Side-chain swaps in an antibody against the RecR Toprim domain

A phenylalanine on a helix, with a tyrosine beside it and glutamates nearby, marked this site on the Toprim domain of recombination protein RecR from Rickettsia conorii. Every structure and outcome below reflects a computational prediction of the interface, not a laboratory measurement.

Target: SIIAIVETVAELWAMERSGNFKGLYHVLGHNLSATSRQNPSILRLPELLTRCFAENIKEVIIATNSTLEGQTTAYFITEYLKEHPAKISRLASGIP

Starting antibody Fv: VH: QVQLQESGPGLVKPSQTLSLTCSFSGFSSSDFYYLFGWIRQPSGKGLEWLAYIHNPEMELYNPSLKSRLTISKDTSKNQVSLKITSVTAADTAVYFCARADGVIPEYWGQGTLVTVSS VL: DIQMTQSTSSLSASVGDRVTITCRASQRISDYVAWYQQKPGKAVKLLIYYADELQSGVPSRFSGSGSGTDYTLTISSLQQEDFATYFCQQIYETPVTFGQGTKLEIK

Predicted complex (target, then binder):
């Protein structure tokens, strides 16, 4: 199984419209800079990790945008998932 | 109450290495999401971002200065450090440390002046 | 690199005035703009982030607006303590860059 991490539901829809991805989605809803920036659960990373184990995820594709904030978010997700055996990859240009 | 305090040498001779330390306190241990960084301001000039750090695998540097900069963090001492090698008069500035929430430098120290002079 | 331009280096104004400070990015930056207040010898203070979000503890007379390449900071009724230098910053990409500053002086 493959899971794609996107920032918003609009980006989920864009990726679905492309027809090139048939995996699961995790929608962050926020980047690191939301109004509750000091609340790590706002990115729902514990939920993501639990889901990766429960769904036996083999690959995580990080599709956050290419801004500094998106790159920093991708880094923190990668650090959070480092003990899970899934392959972690990043979309080069984000979602069209 | 979040506090950051810069400490530096005041005066450094050209071609030497400038070393700065930032001590921080007054915030929770949830540093997983915080970046610490350095910004400088030459006299009468604008602000120039130098670097951010979370840990050794996450160091971001201003590309124009990257070859001369080293940022490090010592969590046991609650300190972030910056080294600038081969300094010239152009490195004379007030140096600020900052804690970024995400990528926004939300809390700043009051700054420490470093003068590069022979 | 993205250049941030504050075309006005200084402004003179009186207490009670409405003041607008502008900032232009060299490319579209999708509202990834912050505004700061700087007074001599004091820590820099964040006022506005993401173009229009007010930082906690900042008086409501401060507001931000703009989109694309053009952004503004507005002080709706200037107070004595607001005489300072104001900087914009883009946080869209590295290197993060600042405007050159606009000094707000008492008339």
């Amino acid at each position: 199984s493959i899971i794609a991490i996107v920032e918003t539901v609009a980006e989920l829809w864009a990726m679905e419209r492309s027809g090139n991805f048939k995996g699961l989605y995790h929608v962050l809803g926020h980047n690191l800079s939301a109004t509750s920036r000091q609340n790590p659960s706002i990115l729902r990373l514990p939920e993501l990790l639990t889901r990766c184990f429960a769904e036996n995820i083999k690959e995580v594709i990080i599709a956050t945008n290419s801004t500094l904030e998106g790159q920093t978010t991708a880094y923190f997700i990668t650090e959070y998932l480092k003990e899970h055996p899934a392959k972690i990859s990043r979309l080069a240009s984000g979602i069209p | 109450q979040v506090q950051l305090q810069e400490s530096g040498p005041g005066l450094v001779k050209p071609s030497q290495t400038l070393s700065l330390t930032c001590s921080f306190s007054g915030f929770s241990s949830s540093d997983f999401y915080y970046l610490f960084g350095w910004i400088r301001q030459p006299s009468g000039k604008g602000l120039e971002w130098l670097a951010y750090i979370h840990n050794p695998e996450m160091e971001l540097y201003n590309p124009s200065l990257k070859s001369r900069l080293t940022i490090s963090k010592d969590t046991s001492k609650n300190q972030v450090s910056l080294k600038i090698t081969s300094v010239t008069a152009a490195d004379t500035a007030v140096y600020f440390c900052a804690r970024a929430d995400g990528v926004i430098p939300e809390y700043w120290g009051q700054g420490t002046l470093v003068t590069v002079s022979s | 690199d993205i250049q941030m331009t504050q075309s006005t280096s200084s402004l003179s104004a009186s207490v009670g005035d409405r003041v607008t400070i502008t900032c232009r990015a060299s490319q579209r930056i999708s509202d990834y703009v912050a505004w700061y207040q700087q007074k001599p010898g004091k820590a820099v203070k964040l006022l506005i982030y993401y173009a229009d979000e007010l930082q906690s503890g900042v008086p409501s007379r401060f507001s931000g607006s703009g989109s694309g390449t053009d952004y503004t900071l507005t002080i709706s009724s200037l107070q004595q303590e607001d005489f300072a230098t104001y900087f914009c910053q883009q946080i869209y990409e590295t290197p993060v860059t600042f405007g050159q500053g606009t000094k707000l002086e008492i008339k």

The prefixes H: and L: denote the antibody's heavy and light chains, and target residues have no prefix. Numbering is sequential along each chain. Each variant was made from and compared with the baseline, the best design at that point.

1. The variant with H:E57→I, H:M58→L and L:V96→W was predicted to bind far less tightly than the starting baseline. In CDR-H2, H:E57 had sat near the like-charged E79 and H:M58 against T72 and Y75, while L:V96 in CDR-L3 had grazed L68. No reliable pose emerged, and no single swap could be blamed.

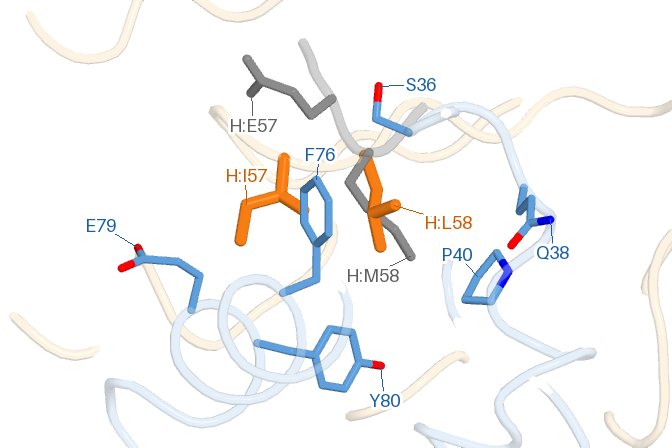
H:E57→I and H:M58→L near F76, E79 and Y80, with the old binder overlaid on the new pose, old side chains gray, new ones orange and target residues blue. Throughout, dashed lines are the polar contacts of just the one model drawn; the text follows the consensus of the predictions, so the two can differ.

2. Upon L:Y32→K in CDR-L1, the complex was predicted to form less readily. The tyrosine had rested against T67 and E69, whereas the lysine variant could not be placed with confidence. A positive charge near E69 was apparently no substitute for the ring's broad surface.

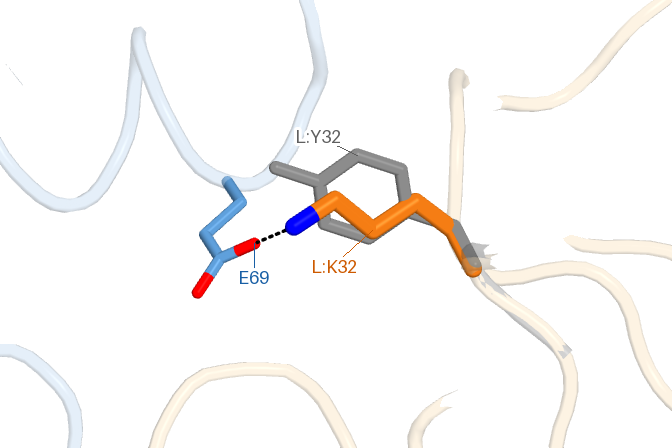
L:Y32→K with E69, the old binder overlaid on the new pose.

3. With H:N55→M in CDR-H2, predicted affinity was neither gained nor lost. Asparagine had hydrogen-bonded to Y75, but methionine found no lasting partner. The pose shifted, taking H:F32 off F76, E79 and Y80 and bringing H:Y33 onto R37, perhaps an even trade.

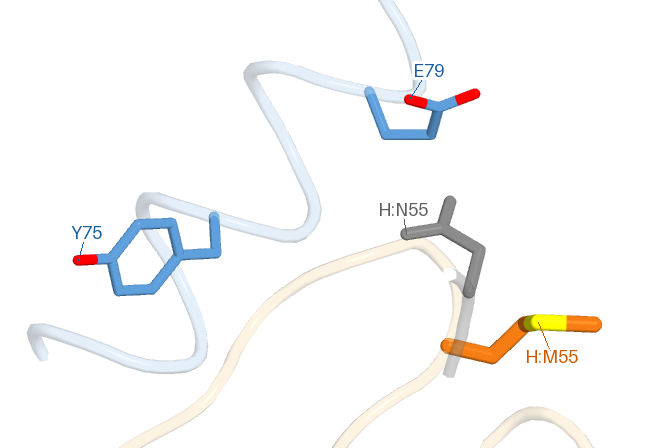
H:N55→M with Y75 and E79.

4. The H:Y34→S variant performed on par with the baseline in the prediction. This CDR-H1 tyrosine had touched and hydrogen-bonded to Q38, while serine only brushed F76. The antibody shifted and made other contacts, including H:Y52 with L68, suggesting that the link to Q38 was replaceable.

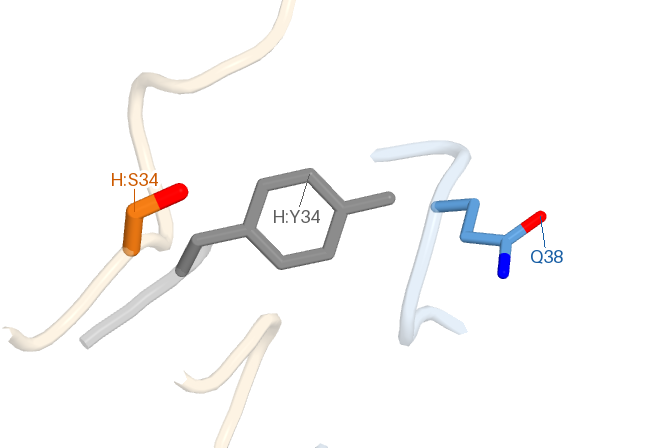
H:Y34→S with Q38.

5. Predicted binding after H:G102→I in CDR-H3 was stronger. Glycine had scarcely reached L32, but isoleucine lay against L32, S33, T72 and F76, and neighbouring H:D101 gained hydrogen bonds to S33 and S36. The nonpolar side chain probably filled space that glycine had left empty. This variant became the baseline.

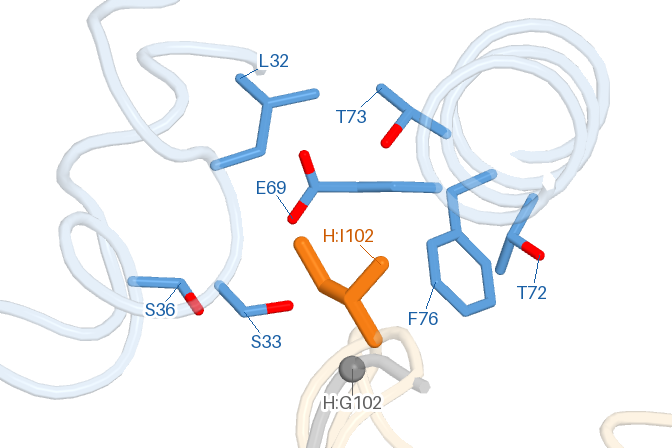
H:G102→I with L32, S33, T72 and F76.

6. The variant with H:M58→F, H:I102→F and H:P105→L was predicted to bind about as tightly as the baseline. In a shifted pose, H:F58 kept Y75 but lost T72, and H:F102 exchanged L32 and S33 for R37, E69 and T73. Neither residue at H:105 engaged the target steadily. The swaps were not kept.

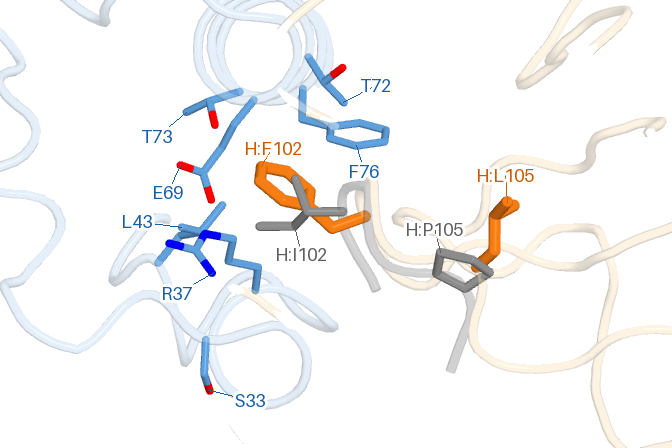
H:I102→F and H:P105→L with R37, E69, T72, T73 and F76.

7. Upon H:N55→R, H:M58→F and L:Q55→E, the modelled complex formed about as readily. H:R55 turned the baseline's hydrogen bond with E79 into a salt bridge but approached the positive K82, possibly offsetting the attraction. H:F58 traded T72 for I95, and the hydrogen bond from L:55 in CDR-L2 moved from R37 to T35.

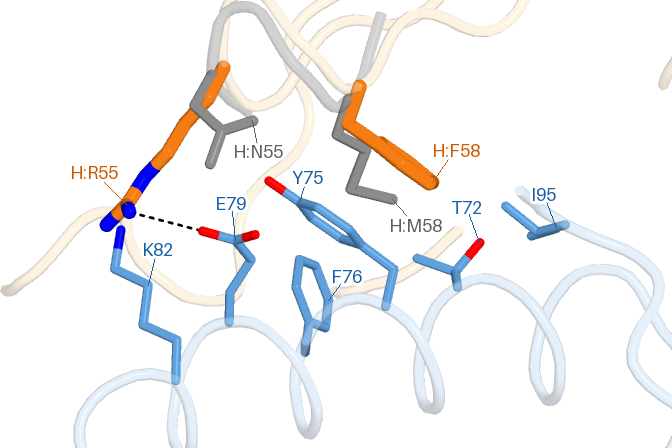
H:M58→F and H:N55→R with Y75, E79, K82 and I95.

8. As a result of H:N55→H, H:D101→L and H:V103→I, predicted affinity fell. H:H55 still hydrogen-bonded to E79, and H:I103 added S33 to valine's contacts with L68, E69 and T72. H:L101 stayed against R37 but lacked aspartate's salt bridge and hydrogen bonds. Elsewhere, H:Y33 left L43 and L45. This variant alone could not show which swap was responsible.

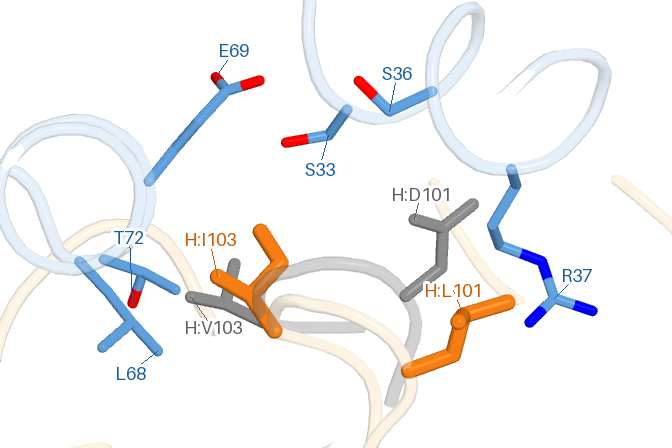
H:V103→I and H:D101→L with S33, R37, L68, E69 and T72.

9. The variant with only H:D101→L was computed to perform on par with the baseline. Aspartate's polar links to S33, S36 and R37 gave way to leucine contacts with S33 and A34, while H:F27 and H:D31 picked up Q38. Those polar links seemed dispensable, so the previous loss probably involved the other swaps or the combination.

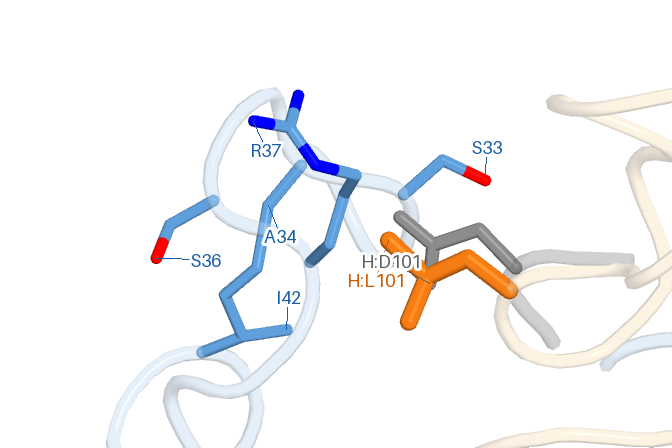
H:D101→L with S33, A34, S36 and R37.

10. Predicted binding after H:L35→N in CDR-H1 was far weaker. Leucine had covered T72 and F76, and with asparagine no dependable arrangement was found. The two side chains are similar in size, so the likely problem was a polar amide facing a largely nonpolar patch.

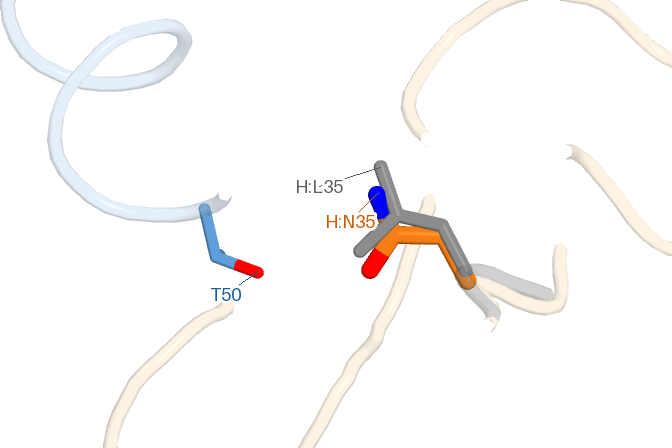
H:L35→N with T50, the old binder overlaid on the new pose.

11. The variant with H:I102→H, L:Y32→Q and L:V96→N was predicted to bind far less tightly. H:I102 had nestled against L32, S33, T72 and F76, L:Y32 had met T67 and hydrogen-bonded to E69, and L:V96 had skimmed L68. The new pose was too uncertain to interpret, though the combined loss of nonpolar surface was a plausible cause.

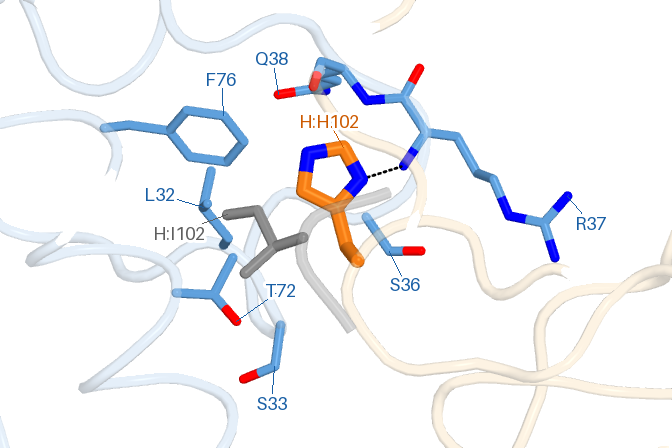
H:I102→H with L32, S33, T72 and F76.

12. Upon H:I102→F alone, the complex was expected to form about as readily. Phenylalanine kept S33, T72 and F76, gave up L32, and reached E69 and T73. The space seemed to accept either a branched or an aromatic hydrophobic residue. Isoleucine stayed in the baseline.

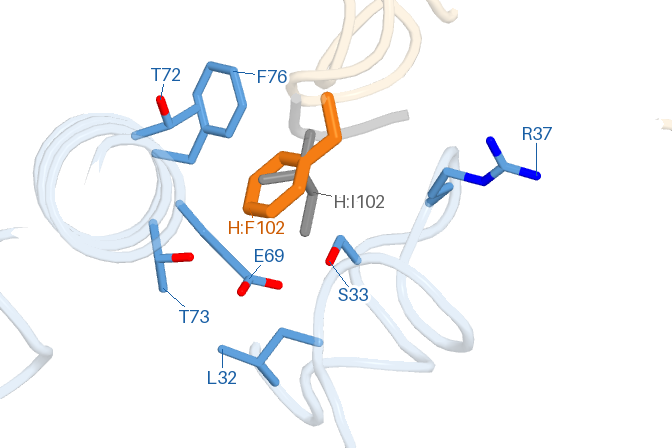
H:I102→F with S33, E69, T72, T73 and F76.

13. With H:F32→K, H:M58→F and L:Y92→K, a little predicted affinity was gained. H:K32 gave up phenylalanine's contacts with L45, F76, E79 and Y80, and H:F58 covered T72 and Y75 as methionine had. L:K92 retained the T67 contact and the backbone hydrogen bond to L68, which needs no particular side chain. The contacts did not explain the gain, but all three swaps entered the baseline.

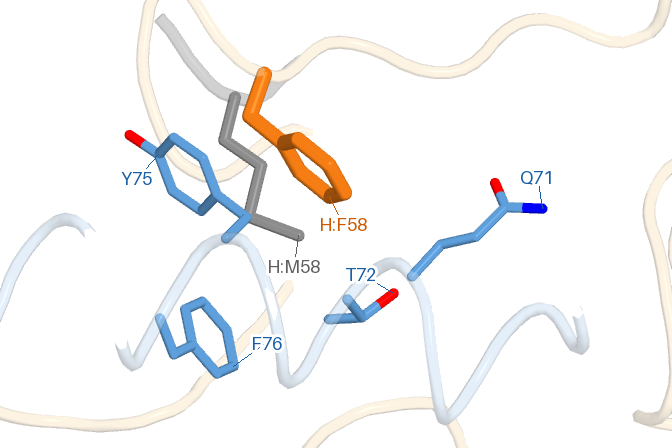
H:M58→F with Q71, T72, Y75 and F76.

14. The H:E54 variant, made by H:H54→E in CDR-H2, was predicted to match the baseline. Like histidine, glutamate lay against Y75 and F76, and it added a hydrogen bond to Y75. The cost of stripping water from a charged group may have cancelled that bond's benefit.

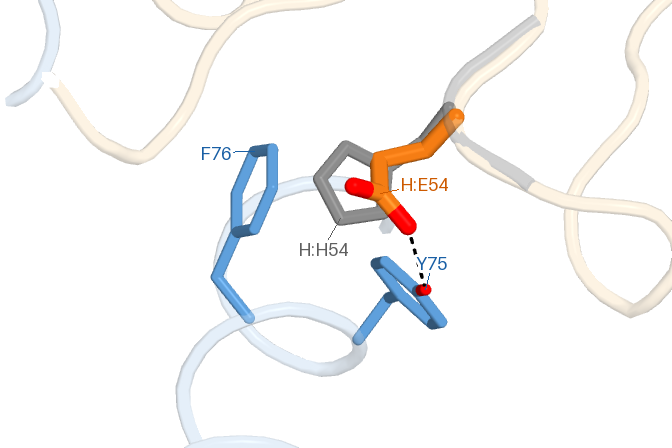
H:H54→E with Y75 and F76.

15. Computed binding after H:E106→A in CDR-H3 was slightly stronger. The salt bridge to R37 disappeared, and alanine made no persistent contact. However, H:I102 gained contact with S33, and L:Y50 hydrogen-bonded to the backbone of L32 and S33. Releasing R37 may have let this stretch of the target settle closer. The swap was carried forward.

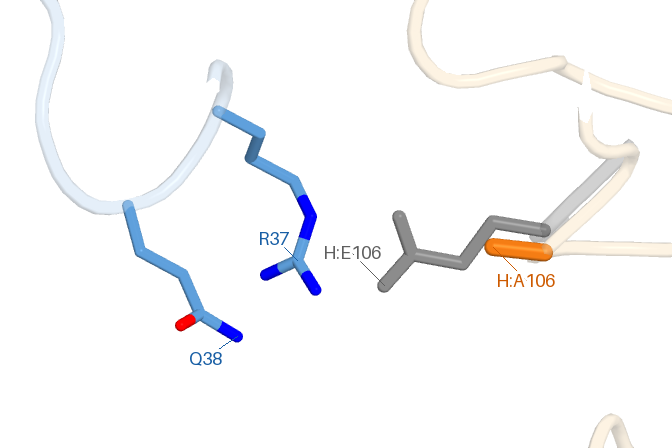
H:E106→A with R37 and Q38.

16. The variant with H:E57→R, H:I102→F and L:E93→Y was predicted to bind more tightly than the baseline. H:R57 replaced a like-charge pairing with a salt bridge to E79, although it lay near K82. H:F102 exchanged L32 for E69 and T73. In CDR-L3, L:Y93 leaned on S66 and T67, where glutamate had hardly touched L68. Because H:I102→F had been neutral in an earlier baseline, the other swaps were likelier contributors, but neither was tested alone. All three were kept.

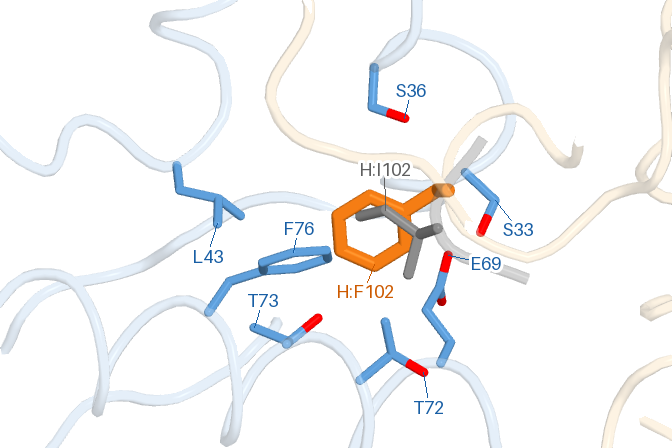
H:I102→F with S33, L43, E69, T72, T73 and F76.

That last variant was the best overall. It differed from the start by H:F32→K, H:E57→R, H:M58→F, H:G102→F, H:E106→A, L:Y92→K and L:E93→Y. It was predicted to bind far better than the starting antibody, with moderate confidence in the modelled interface.

Final design: VH: QVQLQESGPGLVKPSQTLSLTCSFSGFSSSDKYYLFGWIRQPSGKGLEWLAYIHNPRFELYNPSLKSRLTISKDTSKNQVSLKITSVTAADTAVYFCARADFVIPAYWGQGTLVTVSS VL: DIQMTQSTSSLSASVGDRVTITCRASQRISDYVAWYQQKPGKAVKLLIYYADELQSGVPSRFSGSGSGTDYTLTISSLQQEDFATYFCQQIKYTPVTFGQGTKLEIK

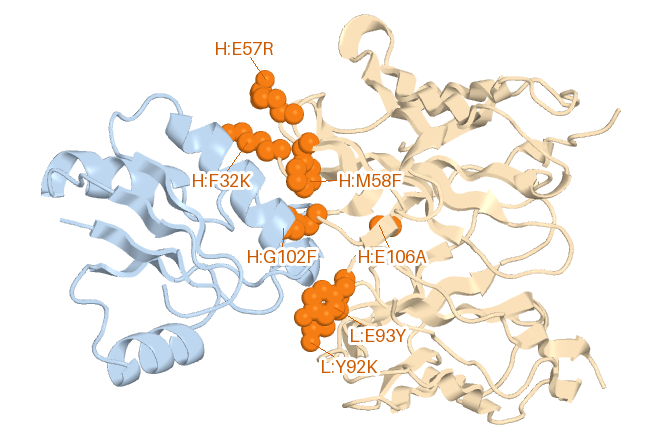
The whole final complex, with the target pale blue, the binder pale orange and side chains that differ from the start as orange spheres.

The predictions favored a binder that covered the target helix around T72, Y75 and F76 with nonpolar side chains. The clearest evidence was for leucine at H:35 and isoleucine or phenylalanine at H:102, together with tyrosine at L:32 beside E69. Around these, H:Y33 covered P40, I42, L43 and L45, H:V103 and L:T94 met L68, and L:92 supplied a backbone hydrogen bond. Arginine at H:57 facing E79, phenylalanine at H:58 and tyrosine at L:93 were favored only as parts of combinations.

The predictions disfavored a polar residue at H:35, an unfilled space at H:102 and loss of the ring at L:32. Polar contacts were a poor guide by themselves: salt bridges to R37 could be given up, and an extra hydrogen bond to Y75 brought no predicted gain.